Designing an antibody Fv against BtrV

The target is the putative anti-sigma factor antagonist BtrV from Bordetella bronchiseptica: MKLTMDKIDGMLIACLQGVVNSANAEQLEAELAAQVDKGERRVVLDLGRLDYISSAGLRVVLLVAKQLRQVQGELVLCELKPHVREVFEISGFLSIFPVANSREAAAAAFKTALPR

The starting Fv, numbered sequentially along each chain: VH: QVQLVESGGGVVRPGRSLRLSCAASGFTVSSYLMNWVRQAPGKGLEWVAYIASDSNLKYYRDSVKGRFTISRDDSKNTLYLQMNSLRTEDTAVYYCARMGNSLLLLLTGDSDGHVWGLGTTVTVSS VL: DIVMTQSPLSLSVTPGEPASISCRSSQSEVDYYEDGEMDWYLQKPGHSPQLLIYLVSNRFSGVPDRFSGSGSGTEYTLKISRVEAEDVGVYYCMQSNIYRSTFGQGTKLEIK

A model of the two together, with the target as the first chain:
């Protein structure tokens, strides 16, 4: 599992690559939570290079989204490939998380205004 | 009140078919991931199949794949299990269940995400 | 396929005494990346199953605090700090991944 981050237009773009499972989910949670602790509030999780995500990985997505909500932030998902989209649909994530087709579209998917 | 009521069980010979129904009240079946779970006499629980809220996504335990089909009729608010090529090892009480999503429970604390029927009995014998 | 092995398969407990049920999941090299989450169910005599513990250690709404869950990897435990008469029934662990769910074989709890 590889996580890379970039900041664009007041959004943190976290690109997740490879496999997320119980062996690396705790580290993924710690890395994302640290960004929220540093003050990031508009987080885009780019899944375009994700090959697989287990229930442990889905739990991390939920916990990070909960952390963001507690500080009036938001998590947006983007670049869902068909097989990953199926996982998120089965888990009910598509009904509760904003989804954008691309990083460029992600700004419109946030329900809150950008910070002033 | 939310409720699930199964029907369509019976006694059949091996190789025959049965269709189980599960009528839902108090919620819309198409809005939730729905399961069939079975319990053979004197045995434990065994998951059989589920259907996602998008009716094109269905999953089965390996031993029933190709023989059983889970489906849903939104106009009747009813879940189905079509069971073909029945075998003696398919003998069980069959429950339909809205088992909730444990990950969503962590986020939402939704106590209503968990509904089971009383079951319907299928007996496959010669 | 994942196999969930419960131990013991039967318990006889004096009211007020503790009880502990363990659950071990199998793993295969083919399924290395398809781990799942552990839940615990109780089926009381004559009733449908009810959820007790979800995601290893979280009590479902209305479940008494004498029930607790713990574990990681392939080994999980349900504990009852003080067994009461209403706790009789069959306890199941369940592990689910995205494509399937698997129950353990059940542990029958009785009162001495």
């Amino acid at each position: 599992m590889k996580l890379t981050m970039d900041k664009i237009d007041g959004m943190l773009i976290a690109c997740l690559q490879g496999v997320v499972n119980s062996a690396n989910a705790e580290q993924l949670e710690a890395e994302l939570a640290a960004q929220v602790d540093k003050g990031e509030r508009r987080v885009v999780l780019d899944l375009g290079r994700l090959d697989y995500i287990s229930s442990a990985g889905l739990r991390v997505v939920l916990l990070v989204a909960k952390q963001l909500r507690q500080v009036q932030g938001e998590l947006v998902l983007c670049e869902l490939k068909p097989h990953v989209r199926e996982v998120f649909e089965i888990s009910g994530f598509l009904s509760i998380f904003p989804v954008a087709n691309s990083r460029e579209a992600a700004a419109a998917a946030f329900k809150t205004a950008l910070p002033r | 009140q939310v409720q699930l009521v199964e029907s369509g069980g019976g006694v059949v010979r091996p190789g025959r078919s049965l269709r189980l129904s599960c009528a839902a009240s108090g919620f819309t079946v198409s809005s939730y991931l729905m399961n069939w779970v079975r319990q053979a006499p004197g045995k434990g629980l065994e998951w059989v199949a589920y259907i996602a809220s998008d009716s094109n996504l269905k999953y089965y335990r390996d031993s029933v794949k190709g023989r059983f089909t889970i489906s849903r009729d939104d106009s009747k608010n009813t879940l189905y299990l079509q069971m073909n090529s029945l075998r003696t090892e398919d003998t069980a009480v069959y429950y339909c269940a809205r088992m909730g999503n444990s990950l969503l429970l962590l986020l939402t604390g939704d106590s209503d995400g968990h509904v089971w029927g009383l079951g319907t009995t299928v007996t496959v014998s010669s | 396929d994942i196999v969930m092995t419960q131990s013991p398969l039967s318990l006889s407990v004096t009211p007020g005494e503790p009880a502990s049920i363990s659950c071990r999941s199998s793993q295969s090299e083919v399924d290395y990346y398809e781990d799942g989450e552990m839940d615990w169910y109780l089926q009381k005599p004559g009733h449908s199953p009810q959820l007790l513990i979800y995601l290893v250690s979280n009590r479902f709404s209305g479940v008494p605090d004498r029930f607790s869950g713990s574990g990681s990897g392939t080994e999980y435990t349900l504990k009852i700090s003080r067994v009461e008469a209403e706790d009789v029934g069959v306890y199941y662990c369940m592990q689910s991944n995205i494509y399937r769910s698997t129950f353990g074989q059940g542990t029958k709890l009785e009162i001495k």

All structures and binding outcomes here are computed predictions, not measurements.

What does heavy-chain S55E do to the starting design?

Prediction: The calculation favors it, and it becomes the incumbent, the design on which the next variant is built. The start has no reliable binding orientation to compare with, and the new glutamate makes no lasting target contact, so contacts do not explain the gain.

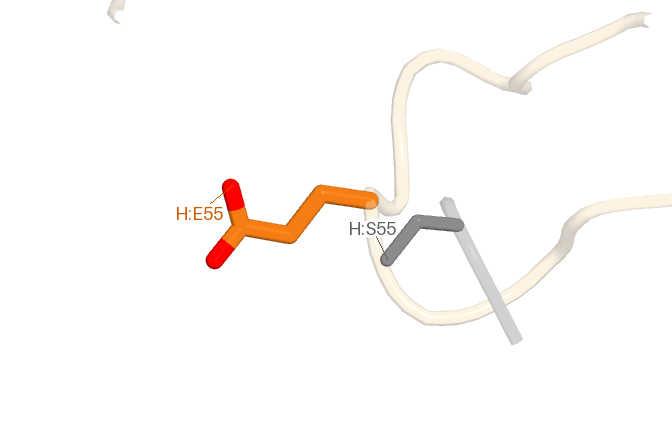
Heavy-chain S55E, with the old side chain gray and the new one orange; target residues, otherwise blue, are too distant to appear. Dashes in these pictures mark polar contacts in a single prediction; the discussion ignores those that don't recur across predictions.

How does heavy-chain S53N fare with light-chain Y32I?

Prediction: Computed affinity hardly moves, and the incumbent stays. The Fv shifts, and heavy-chain position 53 loses its hydrogen bond to target E89. New light-chain contacts may compensate, including a backbone hydrogen bond from I32 to target N21.

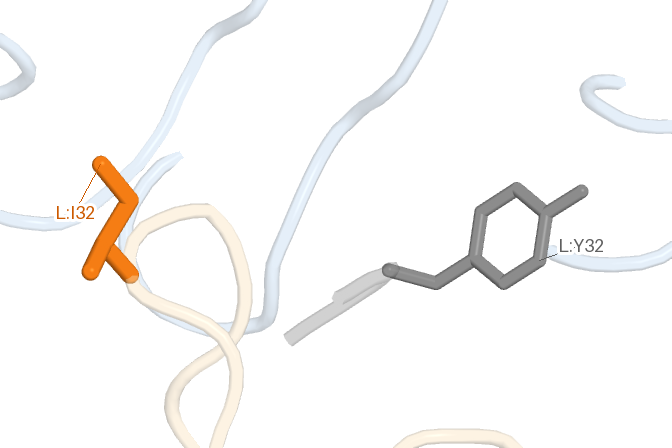
Light-chain Y32I, with the old binder overlaid on the new pose and no target residue in range.

What about heavy-chain L107F with light-chain Y32G/Y33D?

Prediction: This variant is expected to be a stronger binder and takes over. Heavy-chain F107 keeps leucine's contacts with target L62, K66, R69 and I96 and adds A65, suggesting that the ring fills this helical patch more fully. On the light chain, two marginally engaged tyrosines go, and D33 rests against target N21. No substitution can be credited alone.

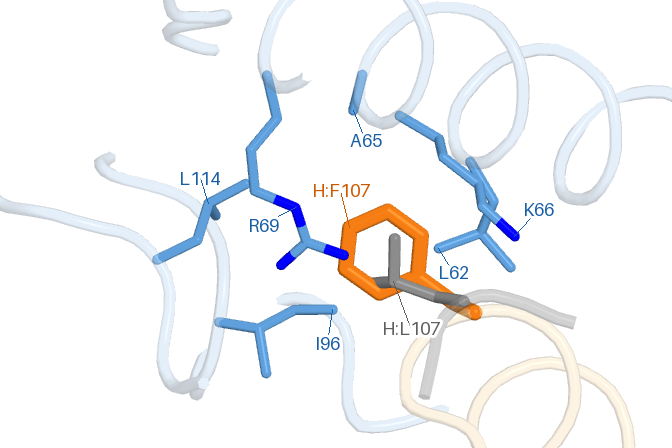
Heavy-chain L107F among target L62, A65, K66, R69 and I96.

What follows from heavy-chain A52S/S53G/D54K?

Prediction: Modelled affinity increases, and all three carry forward. Heavy-chain S52 supplies the hydrogen bond to target E89 that position 53 gives up. Replacing heavy-chain D54 removes a negative charge beside that glutamate, plausibly easing repulsion, while the lysine keeps the backbone hydrogen bond and reaches target L94. Heavy-chain E55 also gains a salt bridge to target R85.

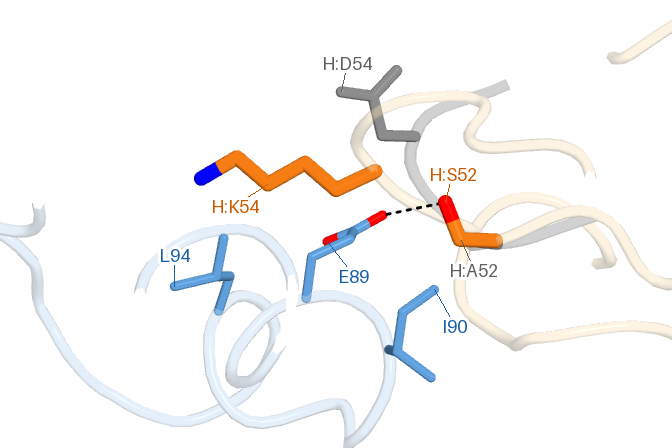
Heavy-chain A52S/D54K near target E89, I90 and L94, with the old binder overlaid on the new pose.

What is the effect of heavy-chain N56S/G113A?

Prediction: The pair is predicted to stabilize the complex slightly and is kept. Before and after, heavy-chain position 56 only grazes target E89 and position 113 has no persistent contact, leaving the small gain unexplained.

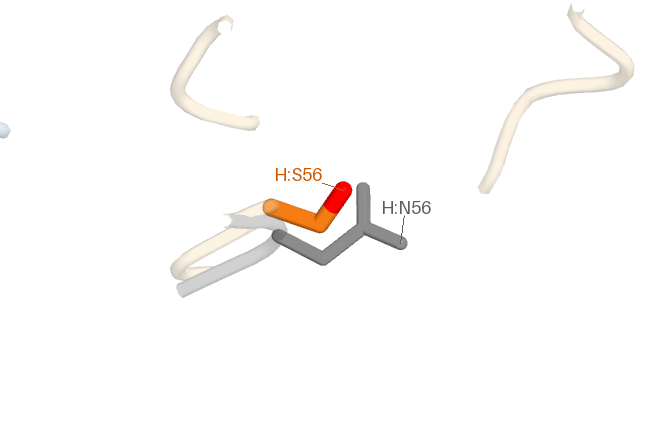
Heavy-chain N56S, with no target residue near enough to show.

How does heavy-chain K54H/L103Y do with light-chain D33H?

Prediction: The variant is predicted to bind more weakly and is dropped. Heavy-chain H54 adds a hydrogen bond to target E89, heavy-chain Y103 trades target R59 for S55, L58 and L62, and light-chain H33 meets target Y52. However, the salt bridge from heavy-chain E55 to target R85 disappears, which may outweigh these additions.

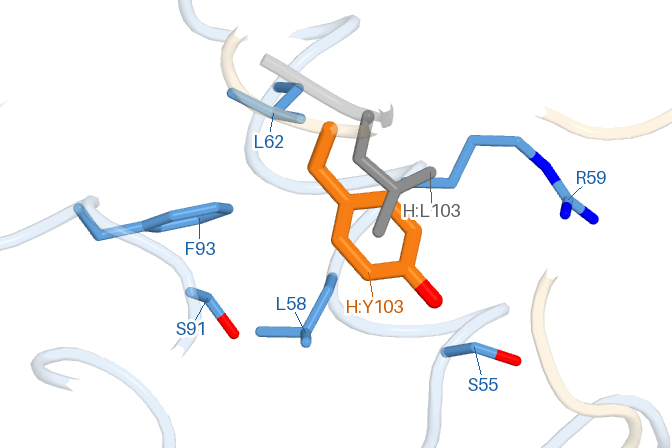
Heavy-chain L103Y beside target S55, L58, R59 and L62.

What happens with heavy-chain S52K?

Prediction: Computed affinity decreases sharply, so serine stays. Lysine lies against target E89 and I90 but loses serine's hydrogen bond. The Fv shifts, and heavy-chain K54 loses its contacts with target E89 and L94. A positive charge looks attractive beside a glutamate, but this spot probably lacks room for a long side chain.

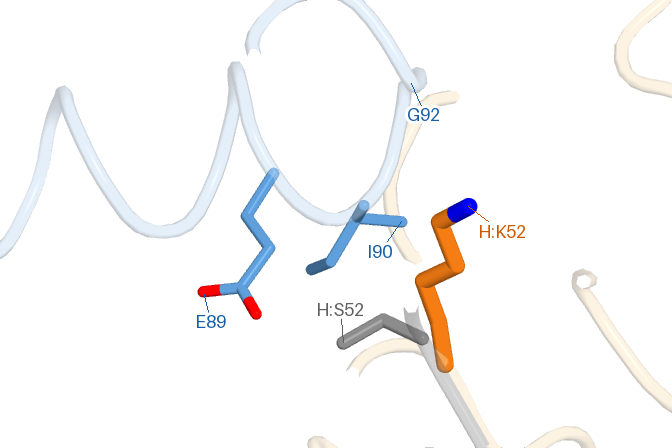
Heavy-chain S52K with target E89, I90 and G92.

And light-chain E37L?

Prediction: It is predicted to bind more tightly and becomes the incumbent. The glutamate only brushes target S55, and leucine has no consistent contact in this model. Shedding a charge at the interface edge may lower the cost of displacing water, but the contacts themselves offer no explanation.

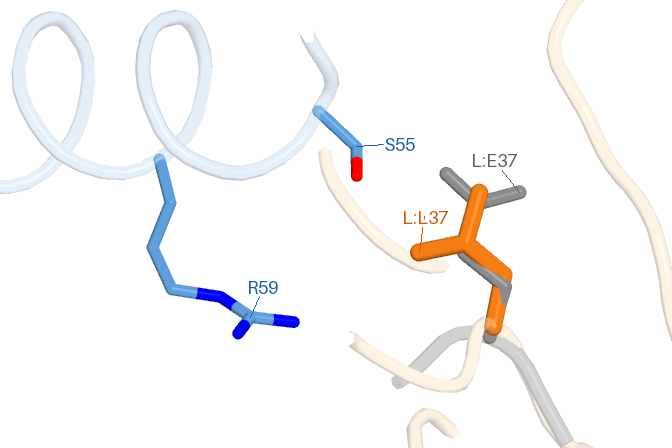
Light-chain E37L near target S55 and R59.

Where does heavy-chain G53K/F107Y with light-chain I98Q lead?

Prediction: The calculation has no clear preference, and the incumbent remains. Heavy-chain Y107 reproduces phenylalanine's contacts, suggesting that either ring fits. Heavy-chain K53 adds contact with target S95, while light-chain Q98 gives up isoleucine's packing against target V87 and I90. Gains and losses may cancel.

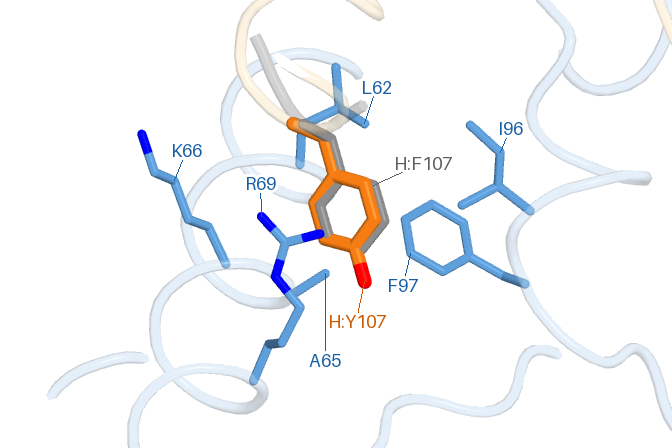
Heavy-chain F107Y among target L62, A65, K66, R69, I96 and F97.

What if heavy-chain G53K/N101H/L104F is tried?

Prediction: This set is predicted to destabilize the complex greatly and is discarded. Heavy-chain H101 adds target I90, but heavy-chain F104 loses target F93, and heavy-chain S52 lets go of target E89. Since G53K also appears in the previous, neutral variant, suspicion falls on the two bulkier CDR-H3 residues, though neither is tested alone.

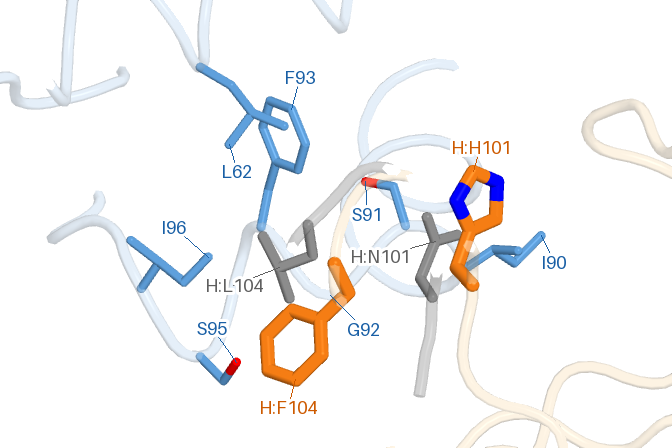
Heavy-chain N101H/L104F near target I90, S91, G92, F93 and I96.

How does heavy-chain S52Q combine with light-chain D33M/I98M?

Prediction: A much weaker binder is expected, and the incumbent holds. Heavy-chain Q52 bonds to the backbone of target E89 instead of its side chain. Light-chain M33 loses the hydrogen bonds to target S22, and light-chain M98 exchanges target I90 for S55 and L58. The causes are entangled, but the result echoes the earlier lengthening of heavy-chain S52.

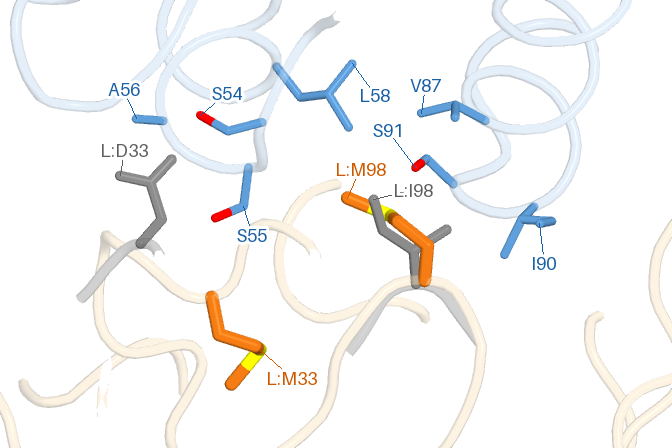
Light-chain D33M/I98M near target S54, S55, L58, V87 and I90.

What does the charge reversal heavy-chain E55K do?

Prediction: It is disfavored by the calculation, so glutamate stays. Lysine preserves the packing against target R85 and E89 and the backbone hydrogen bond to E89, but replaces the R85 salt bridge with two neighboring positive charges. Pairing with that arginine apparently matters more than avoiding the nearby target glutamate.

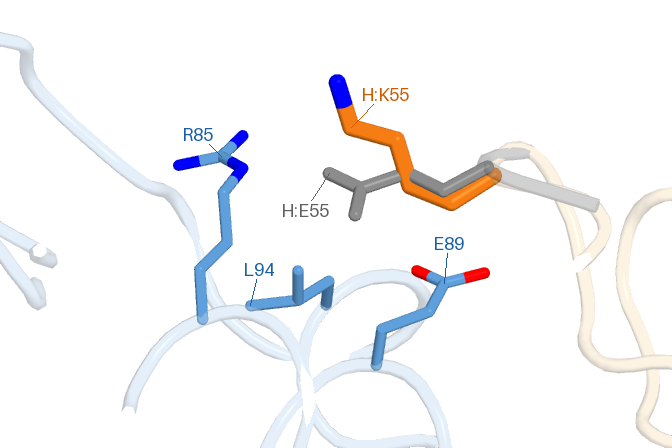
Heavy-chain E55K beside target R85, E89 and L94.

What comes of light-chain V30S/S101Y?

Prediction: Modelled affinity increases slightly, and both substitutions join the incumbent. Neither position holds a contact with BtrV before or after, so any benefit is presumably indirect.

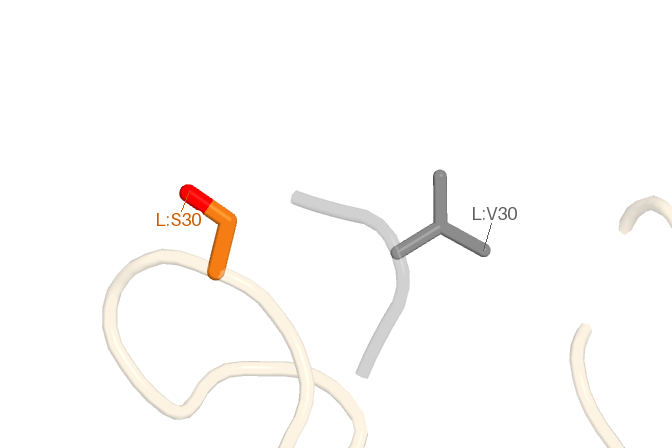
Light-chain V30S, with the old binder overlaid on the new pose and no target residue close by.

How does light-chain D31S compare?

Prediction: Expected binding is about the same, and the substitution is not adopted. The backbone hydrogen bond to target S22 goes, while heavy-chain CDR-H3 gains some contacts and loses others. That bond seems dispensable.

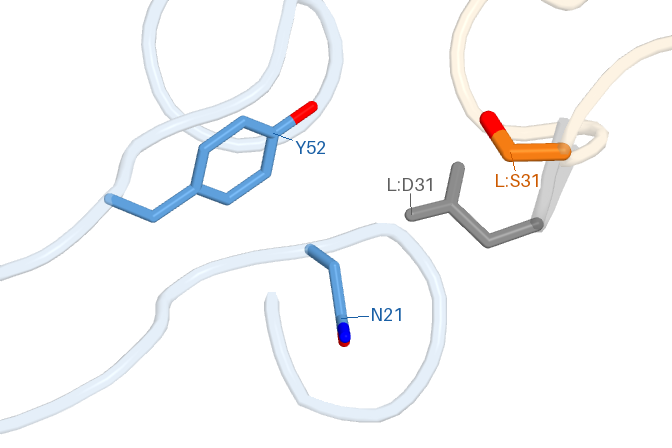
Light-chain D31S near target N21 and Y52.

What about light-chain D33L?

Prediction: Computed affinity is essentially unchanged, so aspartate is retained. Its hydrogen bonds to target S22, S54 and S55 give way to leucine packing against S55 and L58. Nonpolar contact, along with adjustments elsewhere, may make up for the lost polar network.

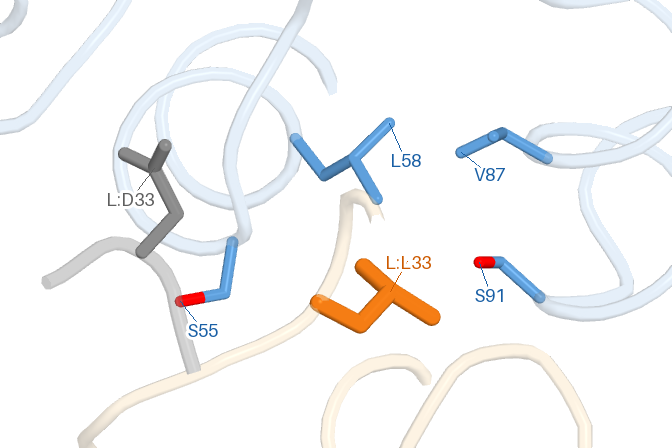
Light-chain D33L near target S55, L58, V87 and S91, with the old binder overlaid on the new pose.

What happens when heavy-chain L103E joins light-chain G32S?

Prediction: The pair is predicted to destabilize the complex and is set aside. Heavy-chain E103 forms a salt bridge with target R59 but abandons target S55 and L58, and heavy-chain F107 loses its contact with target I96 and its backbone hydrogen bond to R69. Light-chain position 32 has little contact either way. The salt bridge probably fails to repay the lost packing.

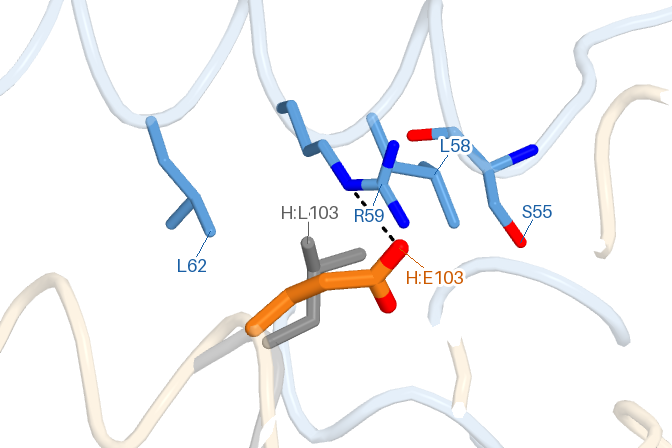
Heavy-chain L103E beside target S55, L58, R59 and L62.

The best design overall carries heavy-chain A52S/S53G/D54K/S55E/N56S/L107F/G113A and light-chain V30S/Y32G/Y33D/E37L/S101Y. It is predicted to bind far more tightly than the start, with moderate confidence in the modelled interface.

Its sequence: VH: QVQLVESGGGVVRPGRSLRLSCAASGFTVSSYLMNWVRQAPGKGLEWVAYISGKESLKYYRDSVKGRFTISRDDSKNTLYLQMNSLRTEDTAVYYCARMGNSLLLLFTGDSDAHVWGLGTTVTVSS VL: DIVMTQSPLSLSVTPGEPASISCRSSQSESDGDEDGLMDWYLQKPGHSPQLLIYLVSNRFSGVPDRFSGSGSGTEYTLKISRVEAEDVGVYYCMQSNIYRYTFGQGTKLEIK

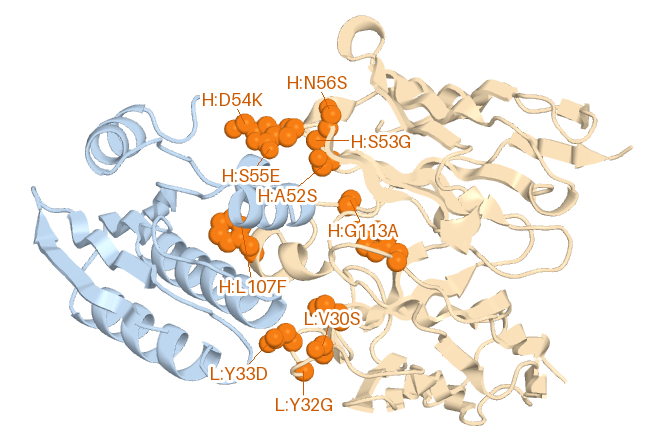
The final complex, with BtrV pale blue, the Fv pale orange and side chains that differ from the start as orange spheres.

Against BtrV, the predictions favor an interface carried mainly by two heavy-chain loops. In CDR-H2, they favor a small hydrogen-bonding residue at position 52 facing target E89 and an acidic residue at 55 paired with target R85. A non-acidic residue at heavy-chain 54 probably helps too. In CDR-H3, they favor an aromatic ring at 107 against target L62, A65 and I96, and leucines at 103 and 104 against target L58 and F93 respectively, though this evidence comes from combined substitutions.

The light chain appears more forgiving: aspartate and leucine do about equally well at position 33, while leucine is favored over glutamate at 37. The clearest things to avoid, by these calculations, are a long side chain at heavy-chain 52 and a positive charge at heavy-chain 55. More tentatively, the predictions also disfavor extra bulk at heavy-chain 101, 103 or 104, and giving up hydrophobic packing at 103 for a salt bridge.